Substitutions in a minibinder against a Rhodobacterales DUF1697 protein

The site on this DUF1697 domain-containing protein from Rhodobacterales is a mixture of basic side chains, polar amides, exposed backbone and a few hydrophobic patches. A binder has to replace the water on the polar groups it buries while covering the nonpolar surface between them.

Target: MRWVVLLRAVNVGGTGKLPMTALRDALAQGGAENVATYIQSGNILMDIEKGEPREVEGFVMSLVETQFGFRPGVMAFRPEDIDAALSGVPWPDVPEPKHVHLMFFTATPAEDALSVLEPQCTQDEVLVMGRHCLYAHTPEGLGKSKLNGRIEKAVGCAVTARNLNSVRKIRDLV

Starting 72-residue minibinder: MIEDLKEDFLELKNADDLEDGEKFQFAKNLYKEYKKALKKKKKKGKATDEDLFFYEKMYNFYLEQKEKYRKQ

A model of the two together, with the target as the first chain:
């Protein structure tokens, strides 16, 4: 089965040191086939004989811990889950798709998440709650936004964020 | 390994889908990890001219991304 796996908080802030070539080699040695990665944020494409996301997440988490010495946050998706998230993007044709983010939540988001976050938005920033992720359009970039660093607290769980261009490139590697 | 970091650098340098803050953050991490790996290789007397050339490239790229991010 083909899986899309997203790592959280790797290769940043001096923690979660994970060279992508070494990760690909480790996954292949661990029994994954047709392994690809994209960028140091830890986007993995692979075939593996596991039927459930939790099994894939456990495999990757255990492998990274054993071979690289830390336990990352891991989210596993079927390709059709990524397609559904892309279909739900409210602004698919913005001039700078890298300024649209899909923020995949690990649990049911707090009911007041948007009412907490919306006062932090400028006139041009927009948030839309999707079925499986929060969509954010920050036309000047997320790094410059007051939203940066506030999403998880408002949502009430860990999130794994990727920009729209990156999700599209990840889907193309399926 | 130092070769793995060279490959990650080339991928990052060529990426066109990242926000400036993301690119800066990954460039900073790569430069710092490469510097540590190069120091170890130098102590063993095994550092090559290519290794030193990549250090200069990563350092300059990191500085460019730092400046670009901070000017926004």
């Amino acid at each position: 089965m083909r899986w899309v796996v997203l790592l959280r908080a790797v290769n940043v802030g001096g923690t979660g040191k994970l060279p992508m070539t070494a990760l690909r080699d480790a996954l292949a040695q661990g029994g994954a086939e047709n392994v690809a990665t994209y960028i140091q944020s830890g986007n993995i494409l692979m075939d593996i004989e596991k039927g459930e996301p939790r099994e894939v997440e456990g495999f990757v988490m255990s492998l990274v811990e054993t071979q690289f010495g830390f336990r990352p946050g891991v989210m596993a998706f079927r390709p059709e889950d990524i397609d559904a998230a892309l279909s739900g993007v409210p602004w698919p044709d913005v001039p700078e798709p890298k300024h649209v983010h899909l923020m995949f939540f690990t649990a049911t988001p707090a009911e007041d998440a948007l009412s907490v976050l919306e006062p932090q938005c400028t006139q041009d920033e927009v948030l839309v709650m999707g079925r499986h992720c929060l969509y954010a359009h920050t036309p000047e970039g997320l790094g410059k936004s007051k939203l940066n660093g506030r999403i998880e607290k408002a949502v009430g769980c860990a999130v794994t964020a990727r920009n729209l261009n990156s999700v599209r490139k990840i889907r193309d590697l399926v | 390994m130092i070769e793995d970091l060279k490959e990650d650098f080339l991928e990052l340098k060529n990426a066109d889908d990242l926000e400036d803050g993301e690119k800066f953050q990954f460039a900073k991490n790569l430069y710092k990890e490469y510097k540590k790996a190069l120091k170890k290789k130098k102590k063993k007397g095994k550092a090559t001219d290519e290794d030193l050339f990549f250090y200069e490239k990563m350092y300059n790229f990191y500085l460019e991304q730092k400046e670009k991010y901070r000017k926004q």

All structures and binding outcomes here are computational estimates, and none has been measured. Each mutant is built on the best design so far, called the reference, and compared with it. Substituted residues always belong to the binder, and their contact partners to the target.

1. The first mutant combines E11D, E19Q and N29Y. Binder Glu11 and Asn29 hydrogen-bond to the backbones of target Ile39 and Asn11, respectively, while Glu19 lies against His99 and His101 and bonds to the Leu142 backbone. Predicted binding is greatly diminished. No reliable complex emerges, and with three hydrogen-bonding residues changed together, none can be singled out.

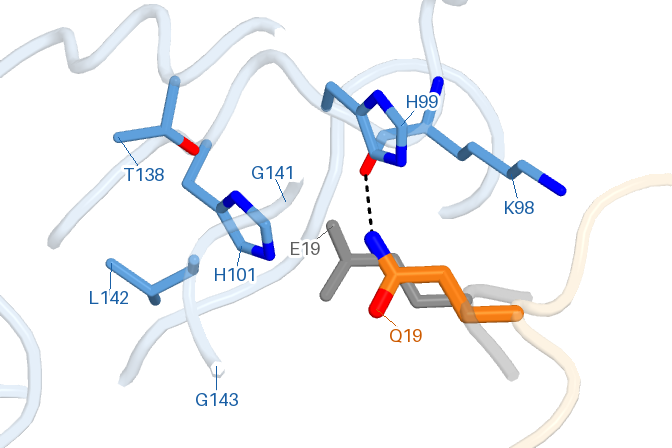
E19Q near target Lys98, His99, His101 and Leu142, with the old side chain gray, the new one orange and target residues blue. Throughout, dashed lines are the polar contacts of just the one model drawn; the text follows the consensus of the predictions, so the two can differ.

2. Next come D4E, E19L and Q72M. Asp4 rests on target Thr21, Glu19 occupies the histidine patch, and Gln72 contacts Lys144. The target is expected to be bound less well than by the reference. Glu4 reaches Arg24 but also nears the like-charged Asp25, Leu19 only grazes His101, and Met72 loses contact. These lost polar interactions may outweigh the new salt bridge.

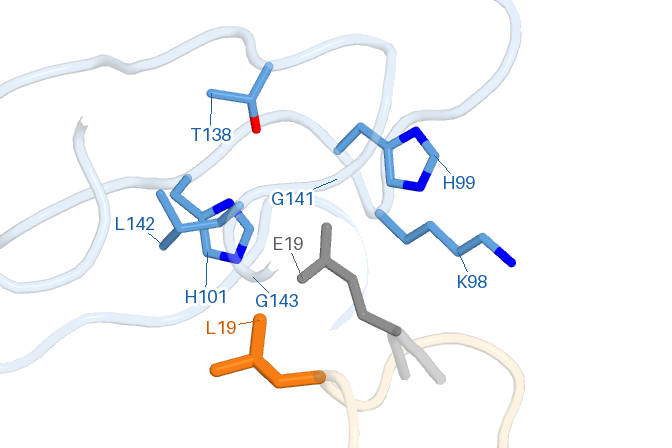
E19L near target Lys98, His99, His101 and Leu142.

3. D17G removes a loop side chain that hydrogen-bonds to target Tyr38 and Ser166 and pairs with Lys169. Modelled binding improves, and this mutant becomes the reference. Gly17 keeps only the backbone hydrogen bond to Asn163, so the contacts do not explain the gain. Perhaps glycine lets the loop settle with less strain.

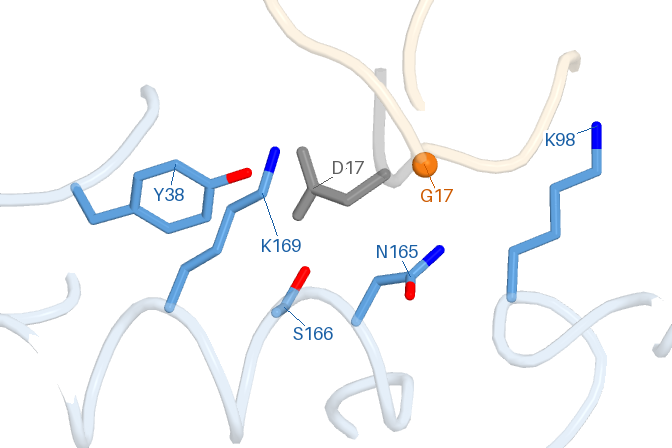
D17G beside target Tyr38, Asn165, Ser166 and Lys169.

4. A15L enlarges a loop residue that just brushes target Ile39. Computed binding is sharply reduced, and the binder finds no convincing placement. Although Ile39 is a hydrophobic neighbor, there may be no room for leucine without displacing the loop.

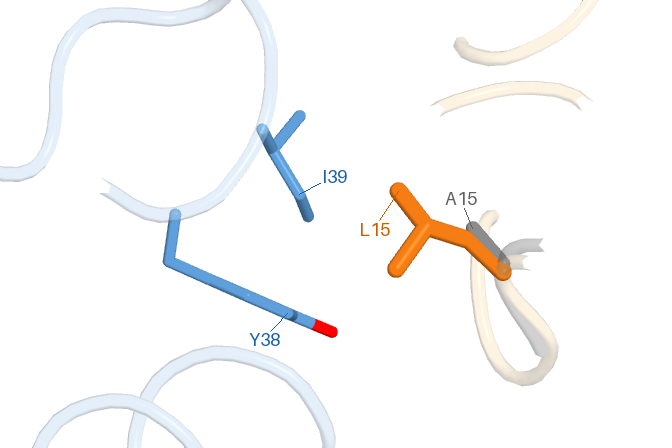
A15L beside target Tyr38 and Ile39.

5. D8Q, G17D and E19Q are made together. Asp8 bonds to the backbone of target Met20, Gly17 bonds to Asn163, and Glu19 contacts the histidines and Leu142. The target should be bound about as well as before, by prediction, and the reference stays. The binder shifts: Gln8 hydrogen-bonds to Thr21 and Gln40, Asp17 recovers its partners, and Gln19 disengages. Gains and losses may cancel, but E19Q is evidently tolerable in this company.

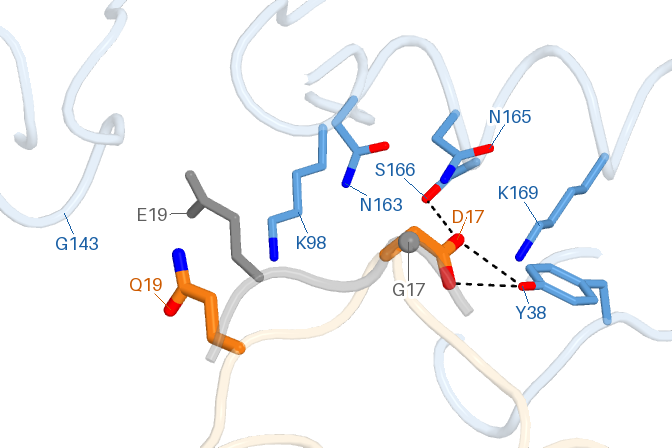
G17D and E19Q, with target Tyr38, Lys98, Asn163, Ser166 and Lys169.

6. Q25I changes a second-helix residue that lightly touches target Asn11 and Val12. Predicted binding improves, and the substitution is carried forward. Ile25 itself only skims Asn11, while binder Asp8 trades Met20 for a salt bridge with Arg24. A nonpolar side chain may suit the neighborhood of Val12, though direct contacts offer little explanation.

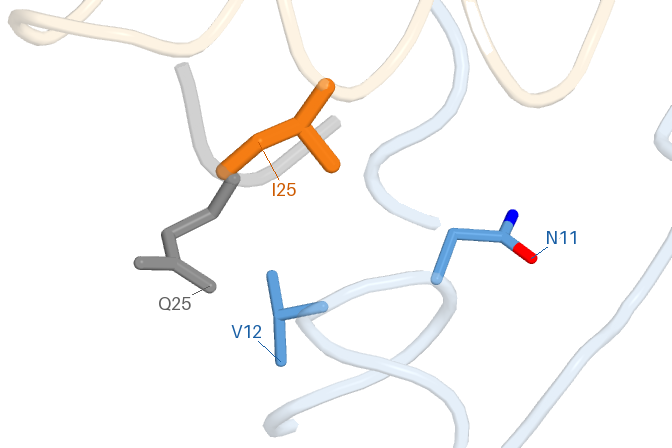
Q25I beside target Asn11 and Val12.

7. Here D4Y, E7K and G17D are examined. Asp4 sits on target Thr21 near Asp25, Glu7 has no steady partner, and Gly17 bonds through its backbone to Asn163 and Asn165. Modelled binding is diminished. In a shifted complex, Tyr4 hydrogen-bonds to Asp25, Lys7 touches Thr21, and Asp17 regains Tyr38, Ser166 and Lys169. Losing the glycine, or bringing a positive charge toward Arg24, could be responsible.

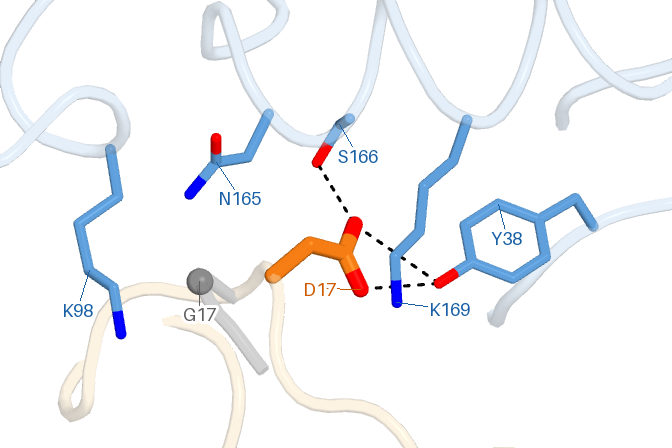
G17D beside target Tyr38, Asn165, Ser166 and Lys169.

8. D16A truncates a loop residue whose backbone hydrogen-bonds to target Asn165. The mutant is predicted to bind far worse than the reference. Ala16 scarcely reaches Tyr38, and binder Glu19 loses its contact with Asn163. The aspartate may shape the loop or complement nearby Lys169, with which it pairs in the starting design.

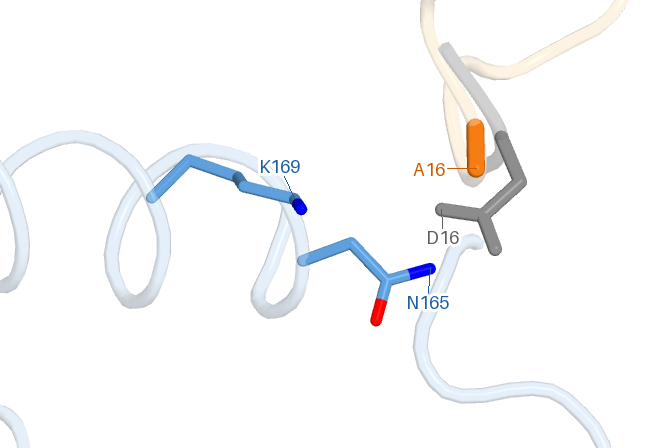
D16A near target Asn165 and Lys169.

9. E33R reverses the charge of a second-helix residue resting on target Pro19. Computed binding deteriorates. Arg33 gains a hydrogen bond to Asn11 but lies against Lys17, where repulsion between positive charges plausibly costs more than the bond returns.

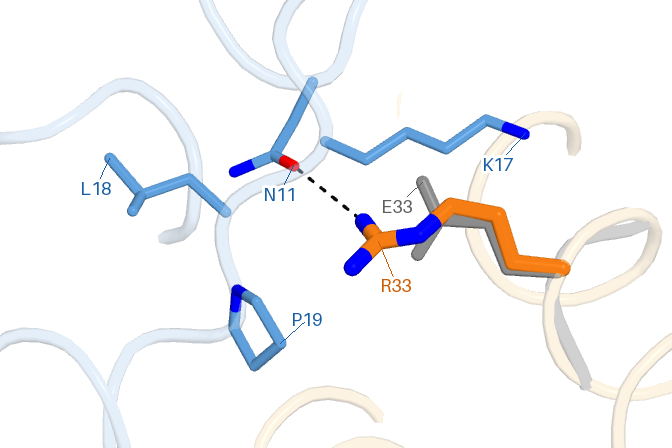
E33R near target Asn11, Lys17 and Pro19.

10. This mutant carries D16E, L18I and N29R. Asp16 bonds to target Asn165, Leu18 covers Ile39, and Asn29 bonds to the Asn11 backbone. Predicted binding falls steeply, leaving no credible complex to inspect. A distorted loop or an arginine close to Lys17 could contribute, but their effects cannot be separated.

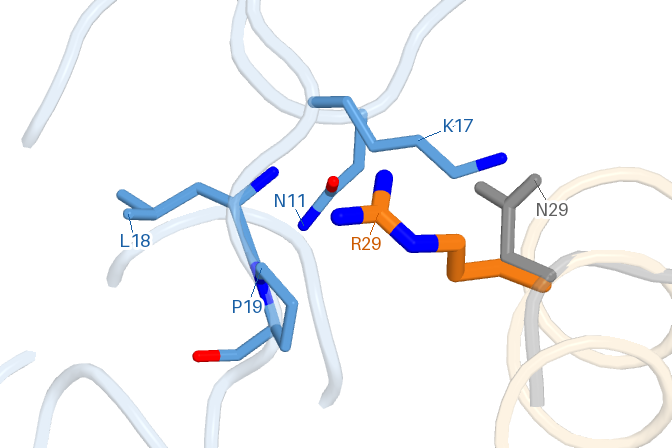
N29R near target Asn11, Lys17 and Pro19.

11. D8Y, E11W and G17R introduce three large side chains. Asp8 pairs with target Arg24, Glu11 contacts Tyr38 and the Ile39 backbone, and Gly17 lies against Asn163 and Asn165. The target is expected to be bound much more poorly, and no dependable arrangement is found. Crowding and the loss of two carboxylates are both likely causes.

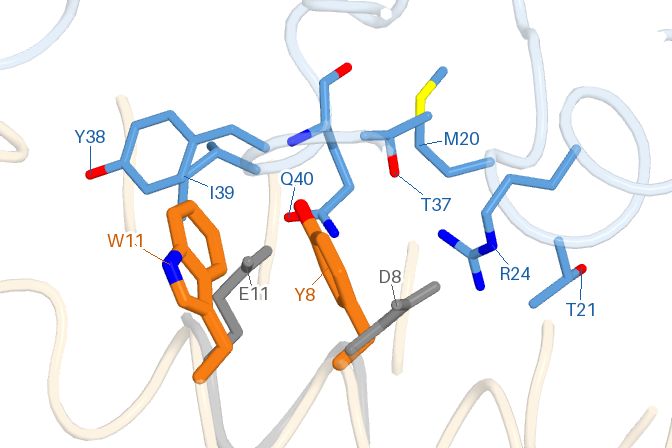
D8Y and E11W among target Met20, Arg24, Tyr38, Ile39 and Gln40.

12. D4Y returns, now with G21F and E33M. Asp4 touches target Thr21 near Asp25, Gly21 has no regular partner, and Glu33 rests on Pro19. Modelled binding improves, and all three enter the reference. Tyr4 covers Thr21 and Ala22 and hydrogen-bonds to Asp25, replacing a like-charge encounter. Met33 spans Lys17 and Pro19, while Phe21 brushes Gly143. Broader packing probably helps, although the credit is shared.

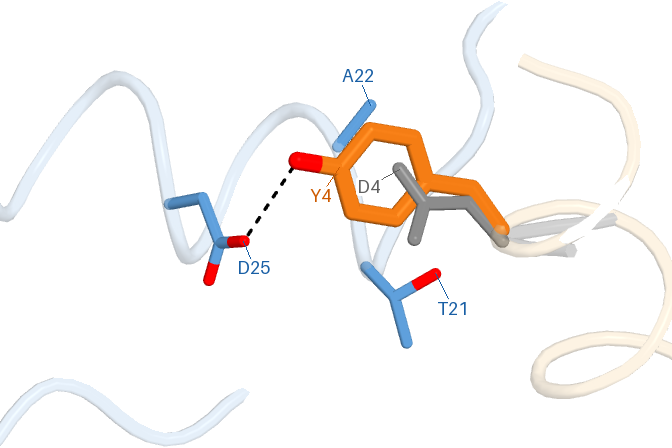
D4Y beside target Thr21, Ala22 and Asp25.

13. Here D8V is examined. Asp8 now fits among target Pro19, Met20 and Gln40, hydrogen-bonding to Thr21 and the Met20 backbone. Computed binding is severely diminished, with no trustworthy complex. Valine cannot make these bonds, whereas the glutamine of mutant 5 remains polar, which suggests that this position needs a hydrogen-bonding side chain.

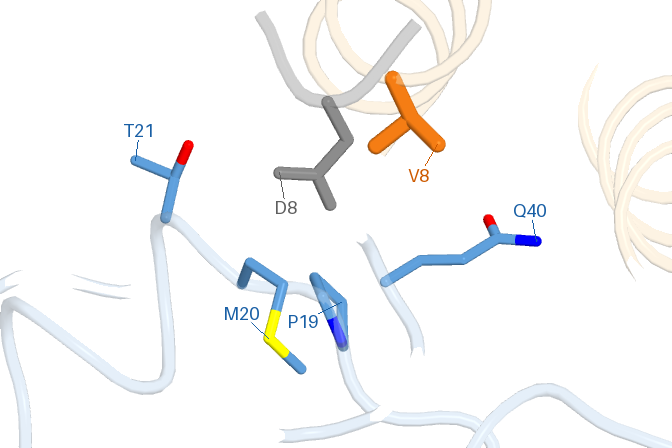
D8V among target Pro19, Met20, Thr21 and Gln40.

14. L18D puts a charge in place of the leucine covering target Ile39. The mutant is predicted to bind worse than the reference. Asp18 finds no lasting partner, and binder Glu11 also leaves Ile39, pairing with Arg24 instead. The leucine probably both shields this hydrophobic patch and helps seat its neighbors.

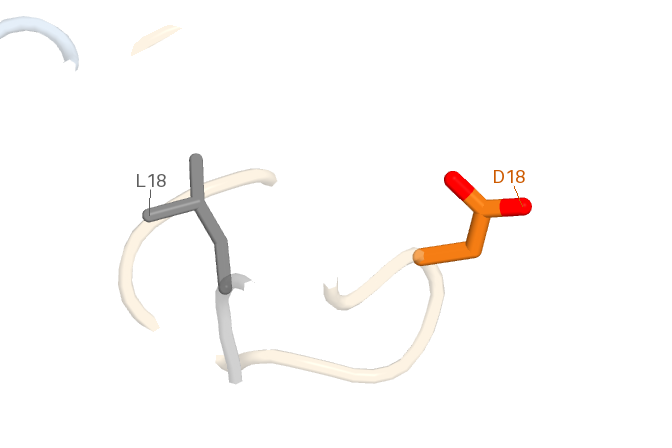
L18D, with no target residue close enough to be drawn.

15. F26Y adds a hydroxyl to the ring lying on target Asn11, Gln40 and Ser41. Predicted binding holds steady, and phenylalanine is kept. Tyr26 touches the same residues without a new hydrogen bond, so the ring appears to do the work.

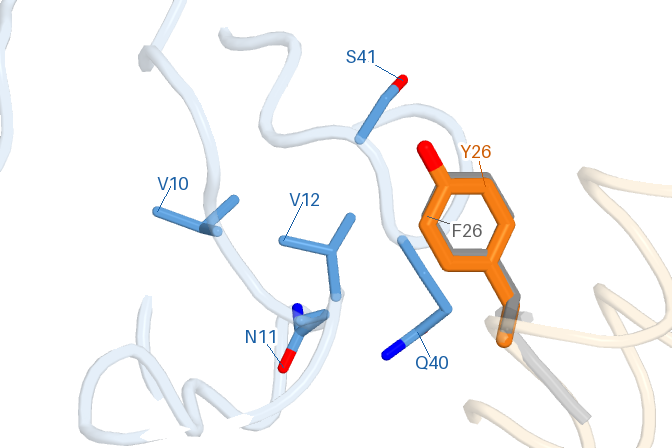
F26Y among target Asn11, Val12, Gln40 and Ser41.

16. F21Y alters the ring that grazes target Gly143. Modelled binding is essentially unaffected, and the reference stands. Tyr21 sits more firmly on Gly143 and binder Tyr4 loses its backbone bond to Thr21, but neither difference seems to matter much.

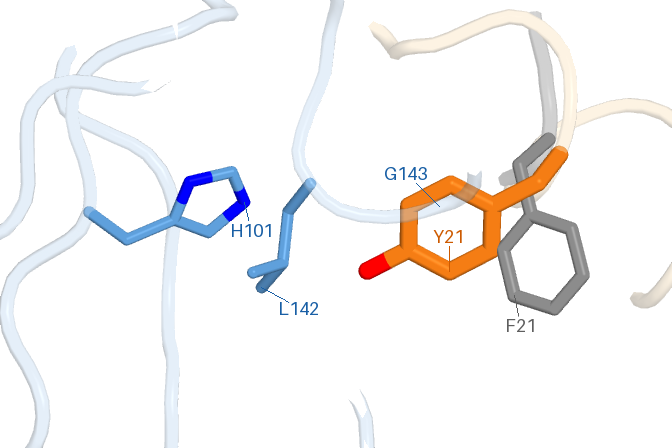
F21Y near target His101, Leu142 and Gly143.

17. F21S removes that same ring from beside target Gly143. The target is expected to be bound about as well as by the reference, which is retained. Ser21 makes no persistent contact. Since the ring is dispensable, the gain in mutant 12 more likely comes from D4Y, E33M or both.

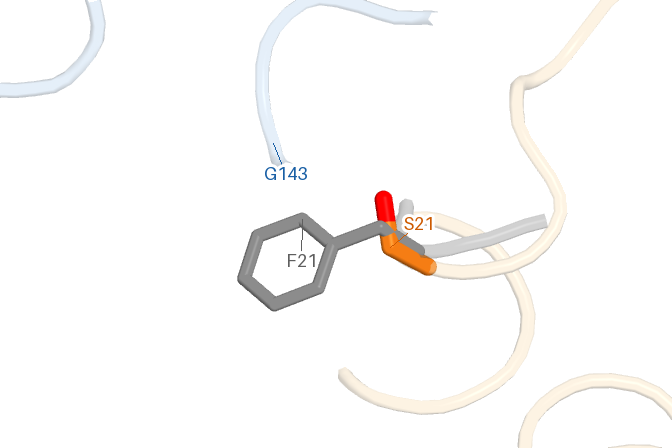
F21S near target Gly143.

The best design overall is mutant 12, carrying D4Y, D17G, G21F, Q25I and E33M. Its interface is modelled with confidence, and it is predicted to bind far better than the starting design.

Final sequence: MIEYLKEDFLELKNADGLEDFEKFIFAKNLYKMYKKALKKKKKKGKATDEDLFFYEKMYNFYLEQKEKYRKQ

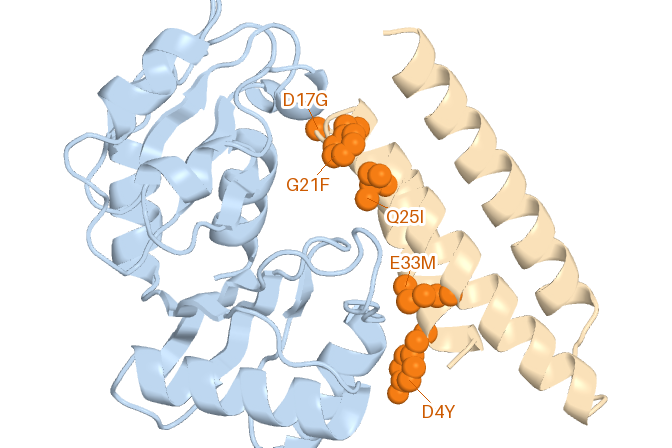
The final complex, with the target pale blue, the binder pale orange and side chains that differ from the start as orange spheres.

For this target, the predictions favor polar anchors with nonpolar packing around them. The clearest requirements are in the binder's first helix and loop: a hydrogen-bonding residue at 8, such as aspartate, for target Met20 and Thr21; aspartate at 16 near Lys169; glycine at 17 against Asn163 and Asn165; and leucine at 18 on Ile39. Glu11, Glu19 and Asn29 also contact the target, but they change only in combinations, so the case for keeping them is weaker.

Around these, the models favor isoleucine at 25 near target Val12 and accept either phenylalanine or tyrosine at 26. Tyrosine at 4 and methionine at 33 are supported jointly, and position 21 is permissive. The substitutions to avoid, by prediction, are valine at 8, bulk at 15, alanine at 16, an acid at 18 and a positive charge at 33 facing target Lys17.